Designing a minibinder against a diaminopimelate epimerase-like protein

The target is a diaminopimelate epimerase-like protein from Mycenaceae.

Target sequence: MSPTHLSYAIYDAFTSRRFGGNPASIVVLERDHGLTDDTLQLIGREFQLSETAFLVPLEDHTNDAPHFSIRWFTPQLEAPLCGHATLASAIHLHAAFPHLRPPYRFESRLSGQFTSWFPDVSPDALKSVSKTGRGFLVEVAESVDVANVQPDLSAIARDITGQCVITAPHTPTDTDPSRVHSRMFAPGSGINEDPVTGSAHTRIVPYWLSKWGGASILCRQVSARVGELDAVWLRDAGRVLLRGKGVKVAEGTLFI

Starting binder: MSMKELLKKKLKEIGVDESQVLEIMKADVDLDDGIYEFYLIIYRKFGRGVLVVFFFLKKEKKN

In silico complex, binder last:
Amino acid sequence: MSPTHLSYAIYDAFTSRRFGGNPASIVVLERDHGLTDDTLQLIGREFQLSETAFLVPLEDHTNDAPHFSIRWFTPQLEAPLCGHATLASAIHLHAAFPHLRPPYRFESRLSGQFTSWFPDVSPDALKSVSKTGRGFLVEVAESVDVANVQPDLSAIARDITGQCVITAPHTPTDTDPSRVHSRMFAPGSGINEDPVTGSAHTRIVPYWLSKWGGASILCRQVSARVGELDAVWLRDAGRVLLRGKGVKVAEGTLFI
Amino acid sequence: MSMKELLKKKLKEIGVDESQVLEIMKADVDLDDGIYEFYLIIYRKFGRGVLVVFFFLKKEKKN
Repeated sequence: MSPTHLSYAIYDAFTSRRFGGNPASIVVLERDHGLTDDTLQLIGREFQLSETAFLVPLEDHTNDAPHFSIRWFTPQLEAPLCGHATLASAIHLHAAFPHLRPPYRFESRLSGQFTSWFPDVSPDALKSVSKTGRGFLVEVAESVDVANVQPDLSAIARDITGQCVITAPHTPTDTDPSRVHSRMFAPGSGINEDPVTGSAHTRIVPYWLSKWGGASILCRQVSARVGELDAVWLRDAGRVLLRGKGVKVAEGTLFI
Repeated sequence: MSMKELLKKKLKEIGVDESQVLEIMKADVDLDDGIYEFYLIIYRKFGRGVLVVFFFLKKEKKN
């Protein structure tokens, strides 16, 4: 049954005084509330605070082991993570639901999304996820055969409007001297897989060189067509120089 | 016991190793019944990011 009235509380995080800090509105929902994402976004817009957090008890939620899903909405969009609103949610639970025994556990929608994007990749092989503007960079273990990963393009398109990059370290061989492998999917912007993505390497290269040091790195985008890039990170300029080779394949005359 | 050691103990009690921790945030919170320290810990579990909050009473308030 969808509710017609919702209780809320507003908390100012990172302050000991009211009307300071970073405000968040906290709304606790029932598991079967039936509200749409559009309605949640409209509620977040109505509050016009930094964030509105919606908590929904999960199936294993008990008074002795409180467990909620949590989602964060700015007035304009759903945020992938909001620390201050999660802290505010916990404060609210402590004050308004004193029968709940801490610690309080929260599952973000984004934490589960990574496994839906790459369902044939073991969750144990996931090393990190980094937001890259409107997209994401996903590091997986070297043991993952990136060239043969089967992405769920519909799940990626649903969740990501920018580039979804999967990348892994690679131990160089005589036939593949690269130190990293990558692939790029952007089905949300109409490109299921881009065979060689220069702009993605402006994110991939600093990611890896920040970890390993050095100024240059050989990269291989292991799409079906394969791309090879010799990249240099110009740290002082904040830019990546991408070098590669090309070959003429065809020519002709177009009549217009 | 230092706060770092207490948090490590609490994380171990819920099966979280220190190497799984991605981020810790802290807030001091003034409530009607006392002043609390709240800790938000973001950690990795089976390739997912999970959030947990612990809190501890610093100072009790009287009626």

All structures and changes in binding described here come from computation, not measurement.

The first variant is L51R, on the binder's third strand. The leucine rests against target residues W72, T86 and F106 and shares a backbone hydrogen bond with F106. With this substitution, predicted binding suffers, so the starting design remains the current lead. The variant has no reliable modelled pose, but a charged arginine is probably a poor fit among these largely nonpolar neighbours.

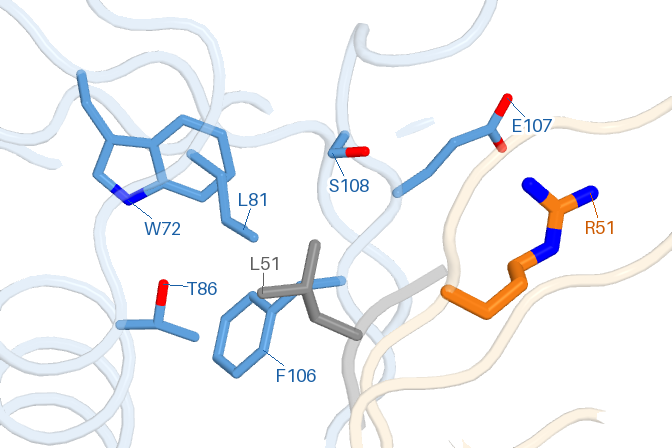
L51R with the old side chain in gray, the new one in orange, and target residues including W72, T86 and F106 in blue. The close-ups each come from a single predicted structure, whose polar contacts are dashed; the text follows the consensus of the predictions, so the two can differ.

Next door, V50R replaces a valine that lies against the target's E107. The variant's predicted affinity matches the current lead's, and valine stays. Arginine only grazes target F106 and E107, and binder Y36 loses its hydrogen bond to target H94. Placing a positive charge near a glutamate does not guarantee a salt bridge.

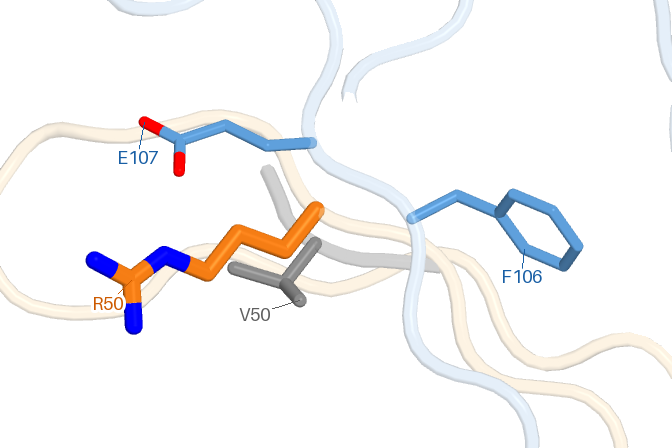
V50R beside target residues F106 and E107.

V53Y enlarges a third-strand valine that contacts target A90 and F106 and pairs its backbone with Y104. Computed binding stays put, and the substitution is dropped. The pose is uncertain, so how the ring would be accommodated is unknown.

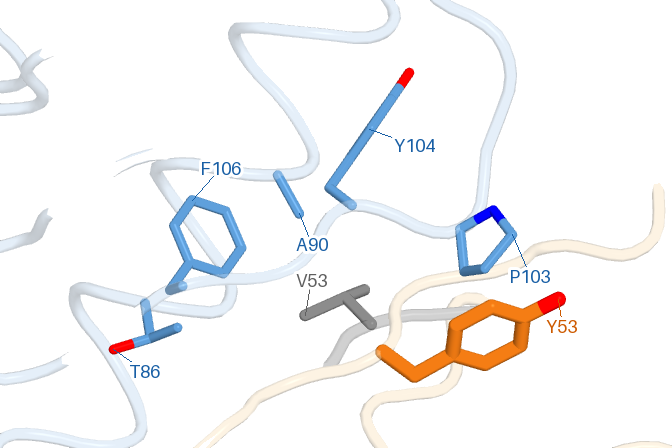
V53Y laid onto the earlier design's pose, near target A90, Y104 and F106.

F46Y adds a hydroxyl to a binder loop residue that just brushes target P123. Binding is predicted to be essentially unaffected, and phenylalanine remains. No dependable pose emerges, though a small change at the edge of an interface might well matter little.

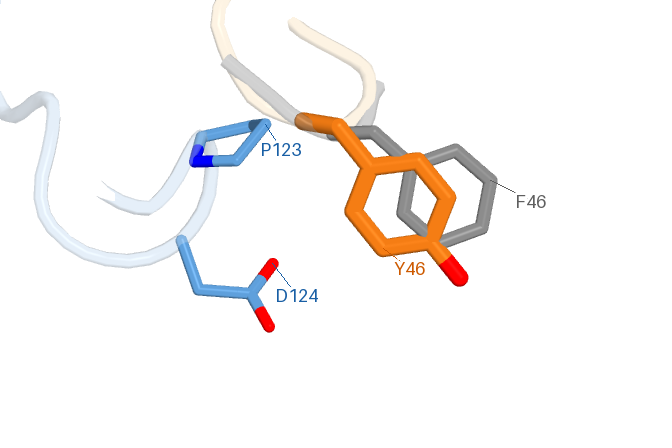
F46Y laid onto the earlier design's pose, with target P123 and D124.

D30L swaps a first-strand aspartate, which has no consistent contact with the target, for leucine. Modelled affinity is level with the current lead, which stands. The variant cannot be placed with confidence, and nothing suggests that the added hydrophobic group finds a partner.

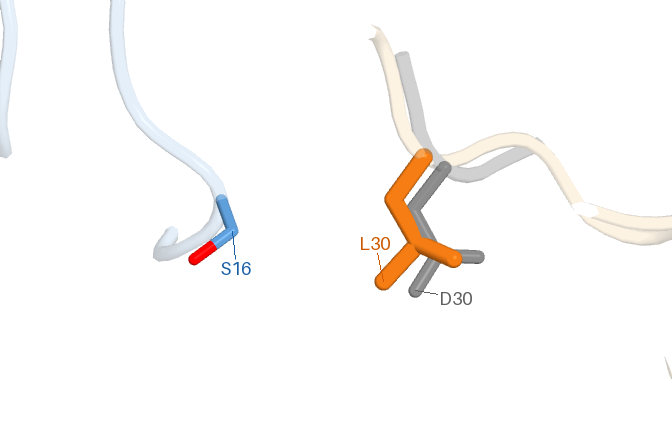
D30L with target residue S16.

On the second strand, I42Y replaces an isoleucine that touches target L81. Predicted binding holds steady, and isoleucine is kept. Without a trustworthy pose, it is unclear whether tyrosine preserves that contact.

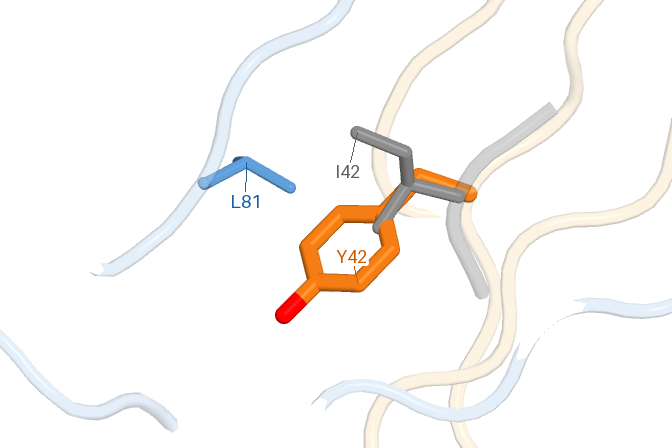
I42Y next to target residue L81.

L40Q alters a second-strand leucine that sits against G83, T86 and L87 on a target helix. Here computed binding suffers, so leucine stays. The new pose is unresolved, but the likely cost is taking a polar amide out of water to cover a surface better suited to hydrocarbon.

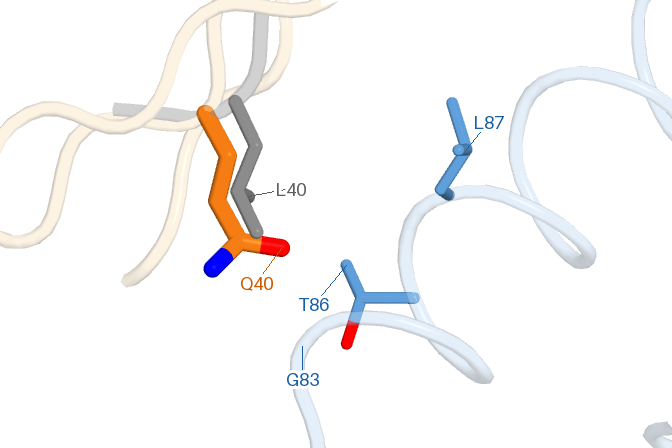
L40Q with target residues G83, T86 and L87.

L51S shortens the binder leucine that contacts target W72, T86 and F106. The variant's predicted affinity falls below the current lead's, and it is discarded. No firm pose is available, although serine is presumably too small and polar to replace leucine against the two aromatic rings.

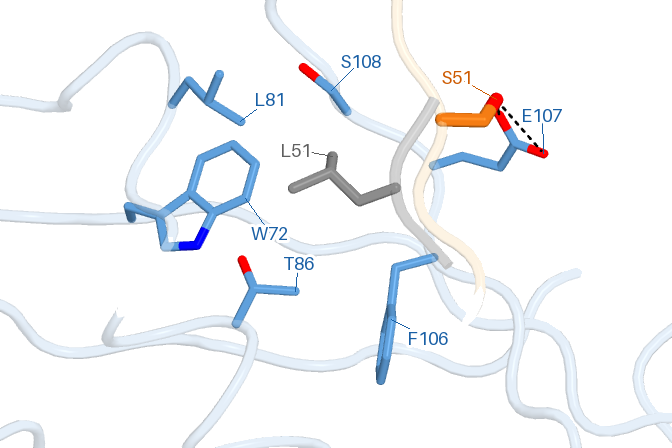
L51S among target residues including W72, L81, T86 and F106.

G49T gives a side chain to a third-strand glycine that makes only glancing contact with target S108 and S111. Predicted binding goes up, and this variant becomes the current lead. T49 pairs its backbone with that of S108 and makes another backbone hydrogen bond to S111. Threonine favors extended strands far more than flexible glycine does, so it may hold the main chain in position for these bonds.

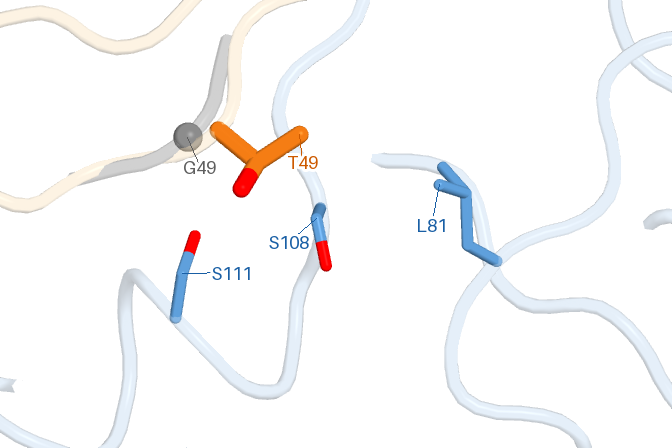
G49T with target residues L81, S108 and S111.

L51M changes a leucine that, in the new lead, touches target W72, L81, T86 and F106. Modelled binding is about the same, and leucine is retained. Methionine keeps the backbone bond to F106 and trades the L81 contact for target I70, E107 and S108, while binder R48 gains contact with target G112. Taken with arginine and serine, this suggests that the site needs a sizeable nonpolar side chain, with little reward for extra reach.

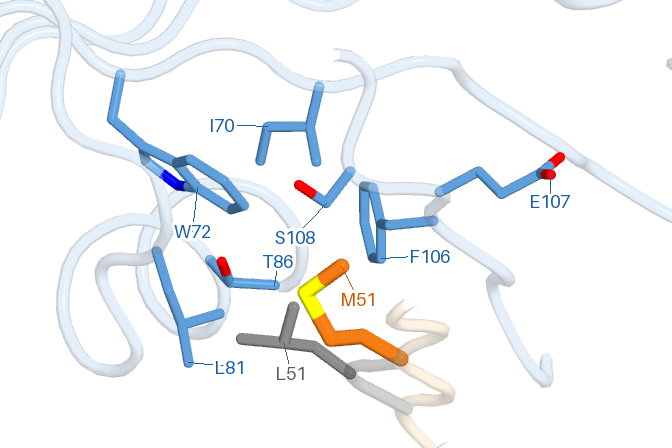
L51M among target residues including I70, W72, T86 and F106.

V53P puts proline in place of the valine that touches target A90 and F106 and hydrogen bonds to the backbone of Y104. Computed affinity decreases relative to the current lead, so valine stays. Proline contacts all three target residues, but the hydrogen bond is gone. Proline has no backbone NH to donate, and the broken strand pairing probably explains the loss.

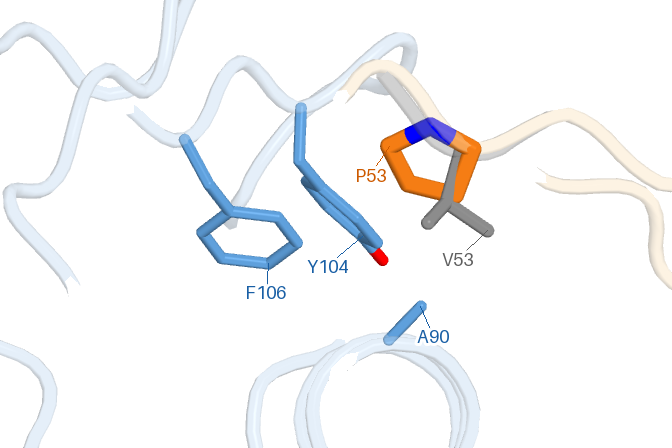
V53P with the old binder laid onto the new pose, beside target A90, Y104 and F106.

V50K replaces a valine that now only skims target F106. Binding goes up in the prediction, making this the current lead. Lysine lies along target E107 and forms a salt bridge with it, while binder R48 loses its own bridge to E107 and T49 loses its backbone bond to target S108. Arginine at position 50, tried before G49T, hardly engaged E107, so the benefit seems to depend on a well-placed contact more than on charge alone.

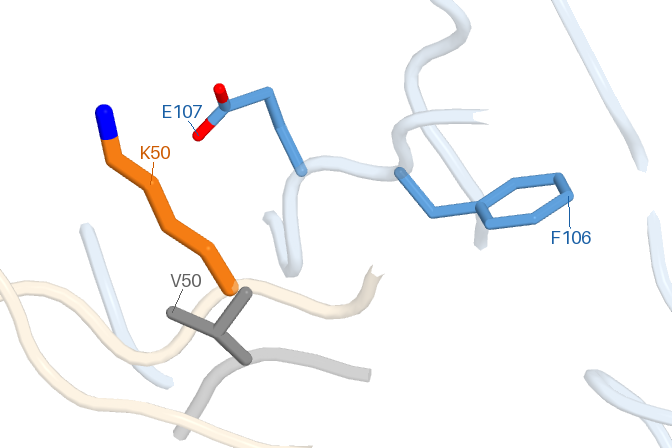
V50K beside target residues F106 and E107.

Farther along the third strand, F55V trims a phenylalanine that contacts target H94, P102 and Y104. Predicted binding improves, and the substitution joins the current lead. Valine keeps P102 and Y104 but no longer reaches H94. The contacts do not explain the gain, though a compact, strand-favoring residue may fit with less strain.

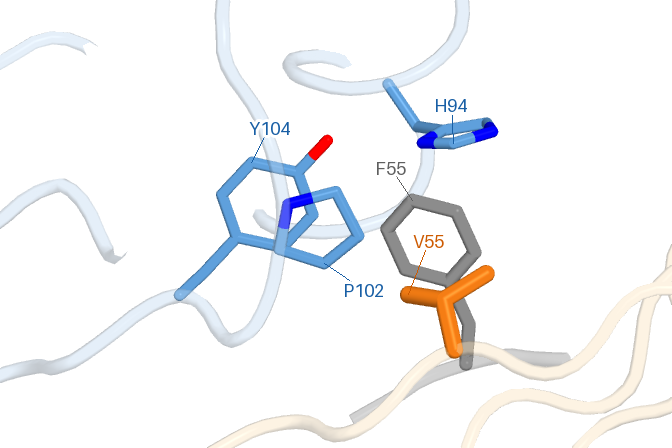
F55V with target residues H94, P102 and Y104.

T49I exchanges a threonine that, in this lead, touches target S108 and makes backbone hydrogen bonds to both S108 and S111. The variant's expected affinity matches the current lead's, and threonine stays. Isoleucine also bonds to both serines through its backbone and leans on S111, while binder R44 picks up a contact with target D124 and a hydrogen bond to the backbone of L126. Threonine and isoleucine both branch at the beta carbon, so that shape may matter more than the hydroxyl.

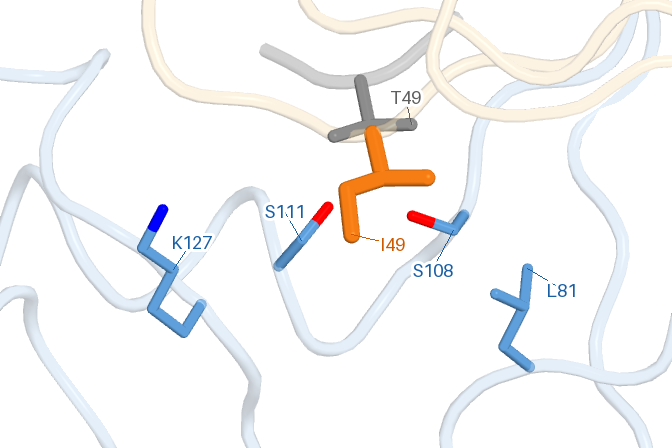
T49I near target residues L81, S108, S111 and K127.

On the first strand, V29K replaces a valine resting on target I91. Computed binding rises, and this variant takes over as the current lead. Lysine still touches I91, plausibly through the hydrocarbon part of its side chain, and binder A27 gains contact with target A13. No new salt bridge appears. The strand may settle more favorably, but the cause is uncertain.

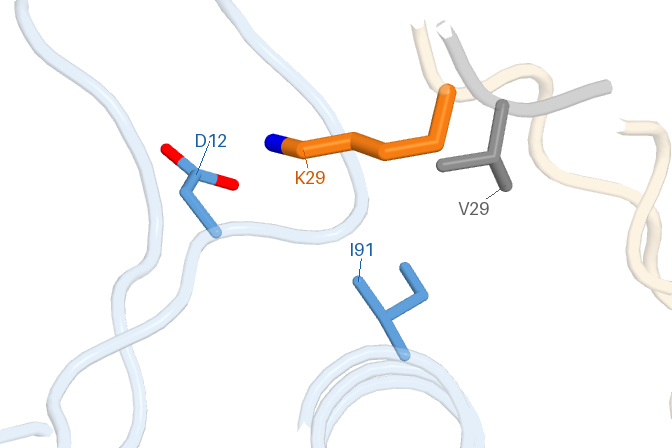
V29K with target residues D12 and I91.

L40E puts a glutamate where leucine covers target G83, T86 and L87. Modelled binding suffers, and the lead is unchanged. Glutamate touches the same three residues and adds a hydrogen bond to the backbone of L87, while binder M25 loses its contact with L87. As with glutamine, burying a polar group is the probable penalty, and one hydrogen bond seems not to repay it.

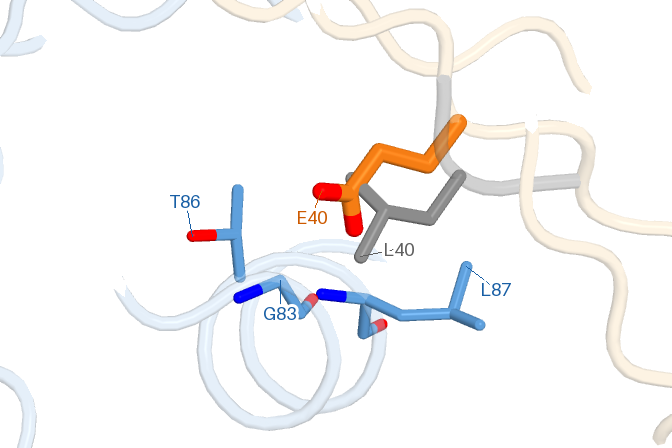
L40E against target residues G83, T86 and L87.

K50H replaces the lysine that forms a salt bridge with target E107. Predicted affinity is on a par with the current lead, so lysine remains. Histidine stays against E107 and hydrogen bonds to it, which suggests that a direct polar contact can stand in for the salt bridge.

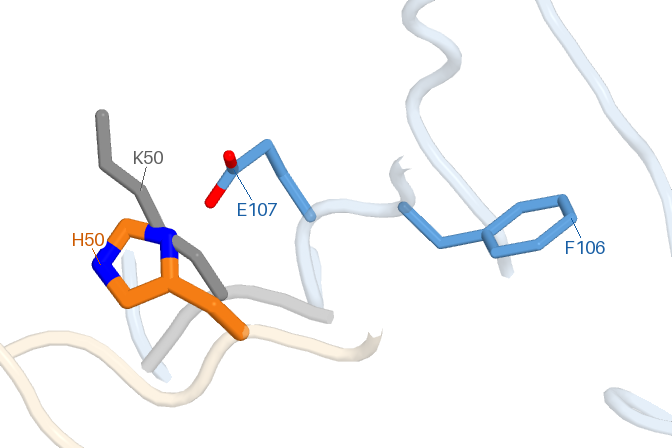
K50H beside target residues F106 and E107.

M25Q changes a first-strand methionine that touches target F14, G83 and L87. Computed binding stays put, and methionine is kept. Glutamine retains only the G83 contact, so the other two may contribute little.

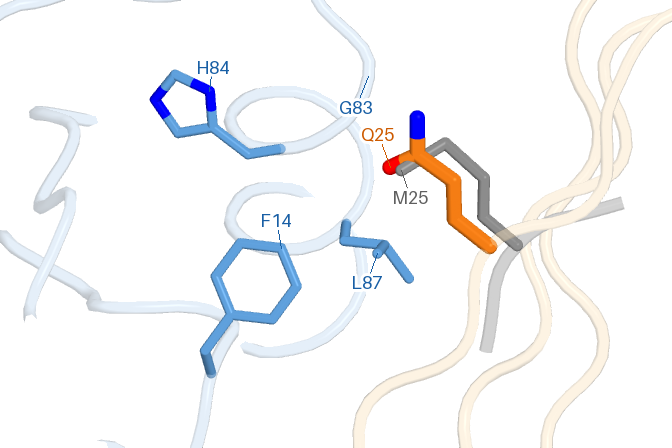
M25Q with target residues F14, G83, H84 and L87.

The best design overall is V29K+G49T+V50K+F55V. It is predicted to bind far better than the start, and its interface is modelled with confidence.

Final binder: MSMKELLKKKLKEIGVDESQVLEIMKADKDLDDGIYEFYLIIYRKFGRTKLVVFVFLKKEKKN

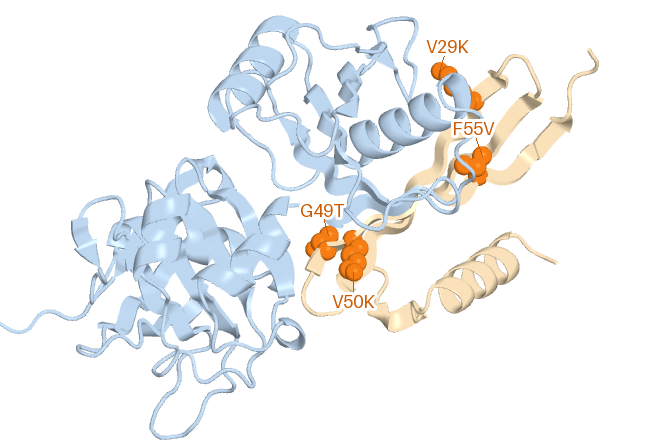
The final complex, with the target in pale blue, the binder in pale orange, and side chains that differ from the start as orange spheres.

The predictions favor a binder whose third strand pairs with an exposed strand of the target. Backbone hydrogen bonds join binder L51 to target F106 and binder V53 to target Y104, so proline at 53 is one to avoid. Position 49 does better with a beta-branched residue, threonine or isoleucine, than with glycine, and position 55 prefers valine to phenylalanine beside target P102 and Y104.

Alongside that pairing, the predictions favor nonpolar side chains at two sensitive sites. Binder position 51 wants leucine or methionine against target W72, T86 and F106, and fares worse with arginine or serine. Position 40 wants leucine against target G83, T86 and L87, and fares worse with glutamine or glutamate. Binder Y36 and F38 extend the interface along the same target helix to H94, although no variant tests their importance.

Elsewhere there is room for polar residues. Binder position 50 favors one that directly engages target E107, as lysine and histidine do. Lysine outperforms valine at 29, beside target I91, and position 25 tolerates glutamine. The strongest predicted binding comes from combining lysines at 29 and 50 with intact strand pairing, while keeping polar groups out of positions 40 and 51.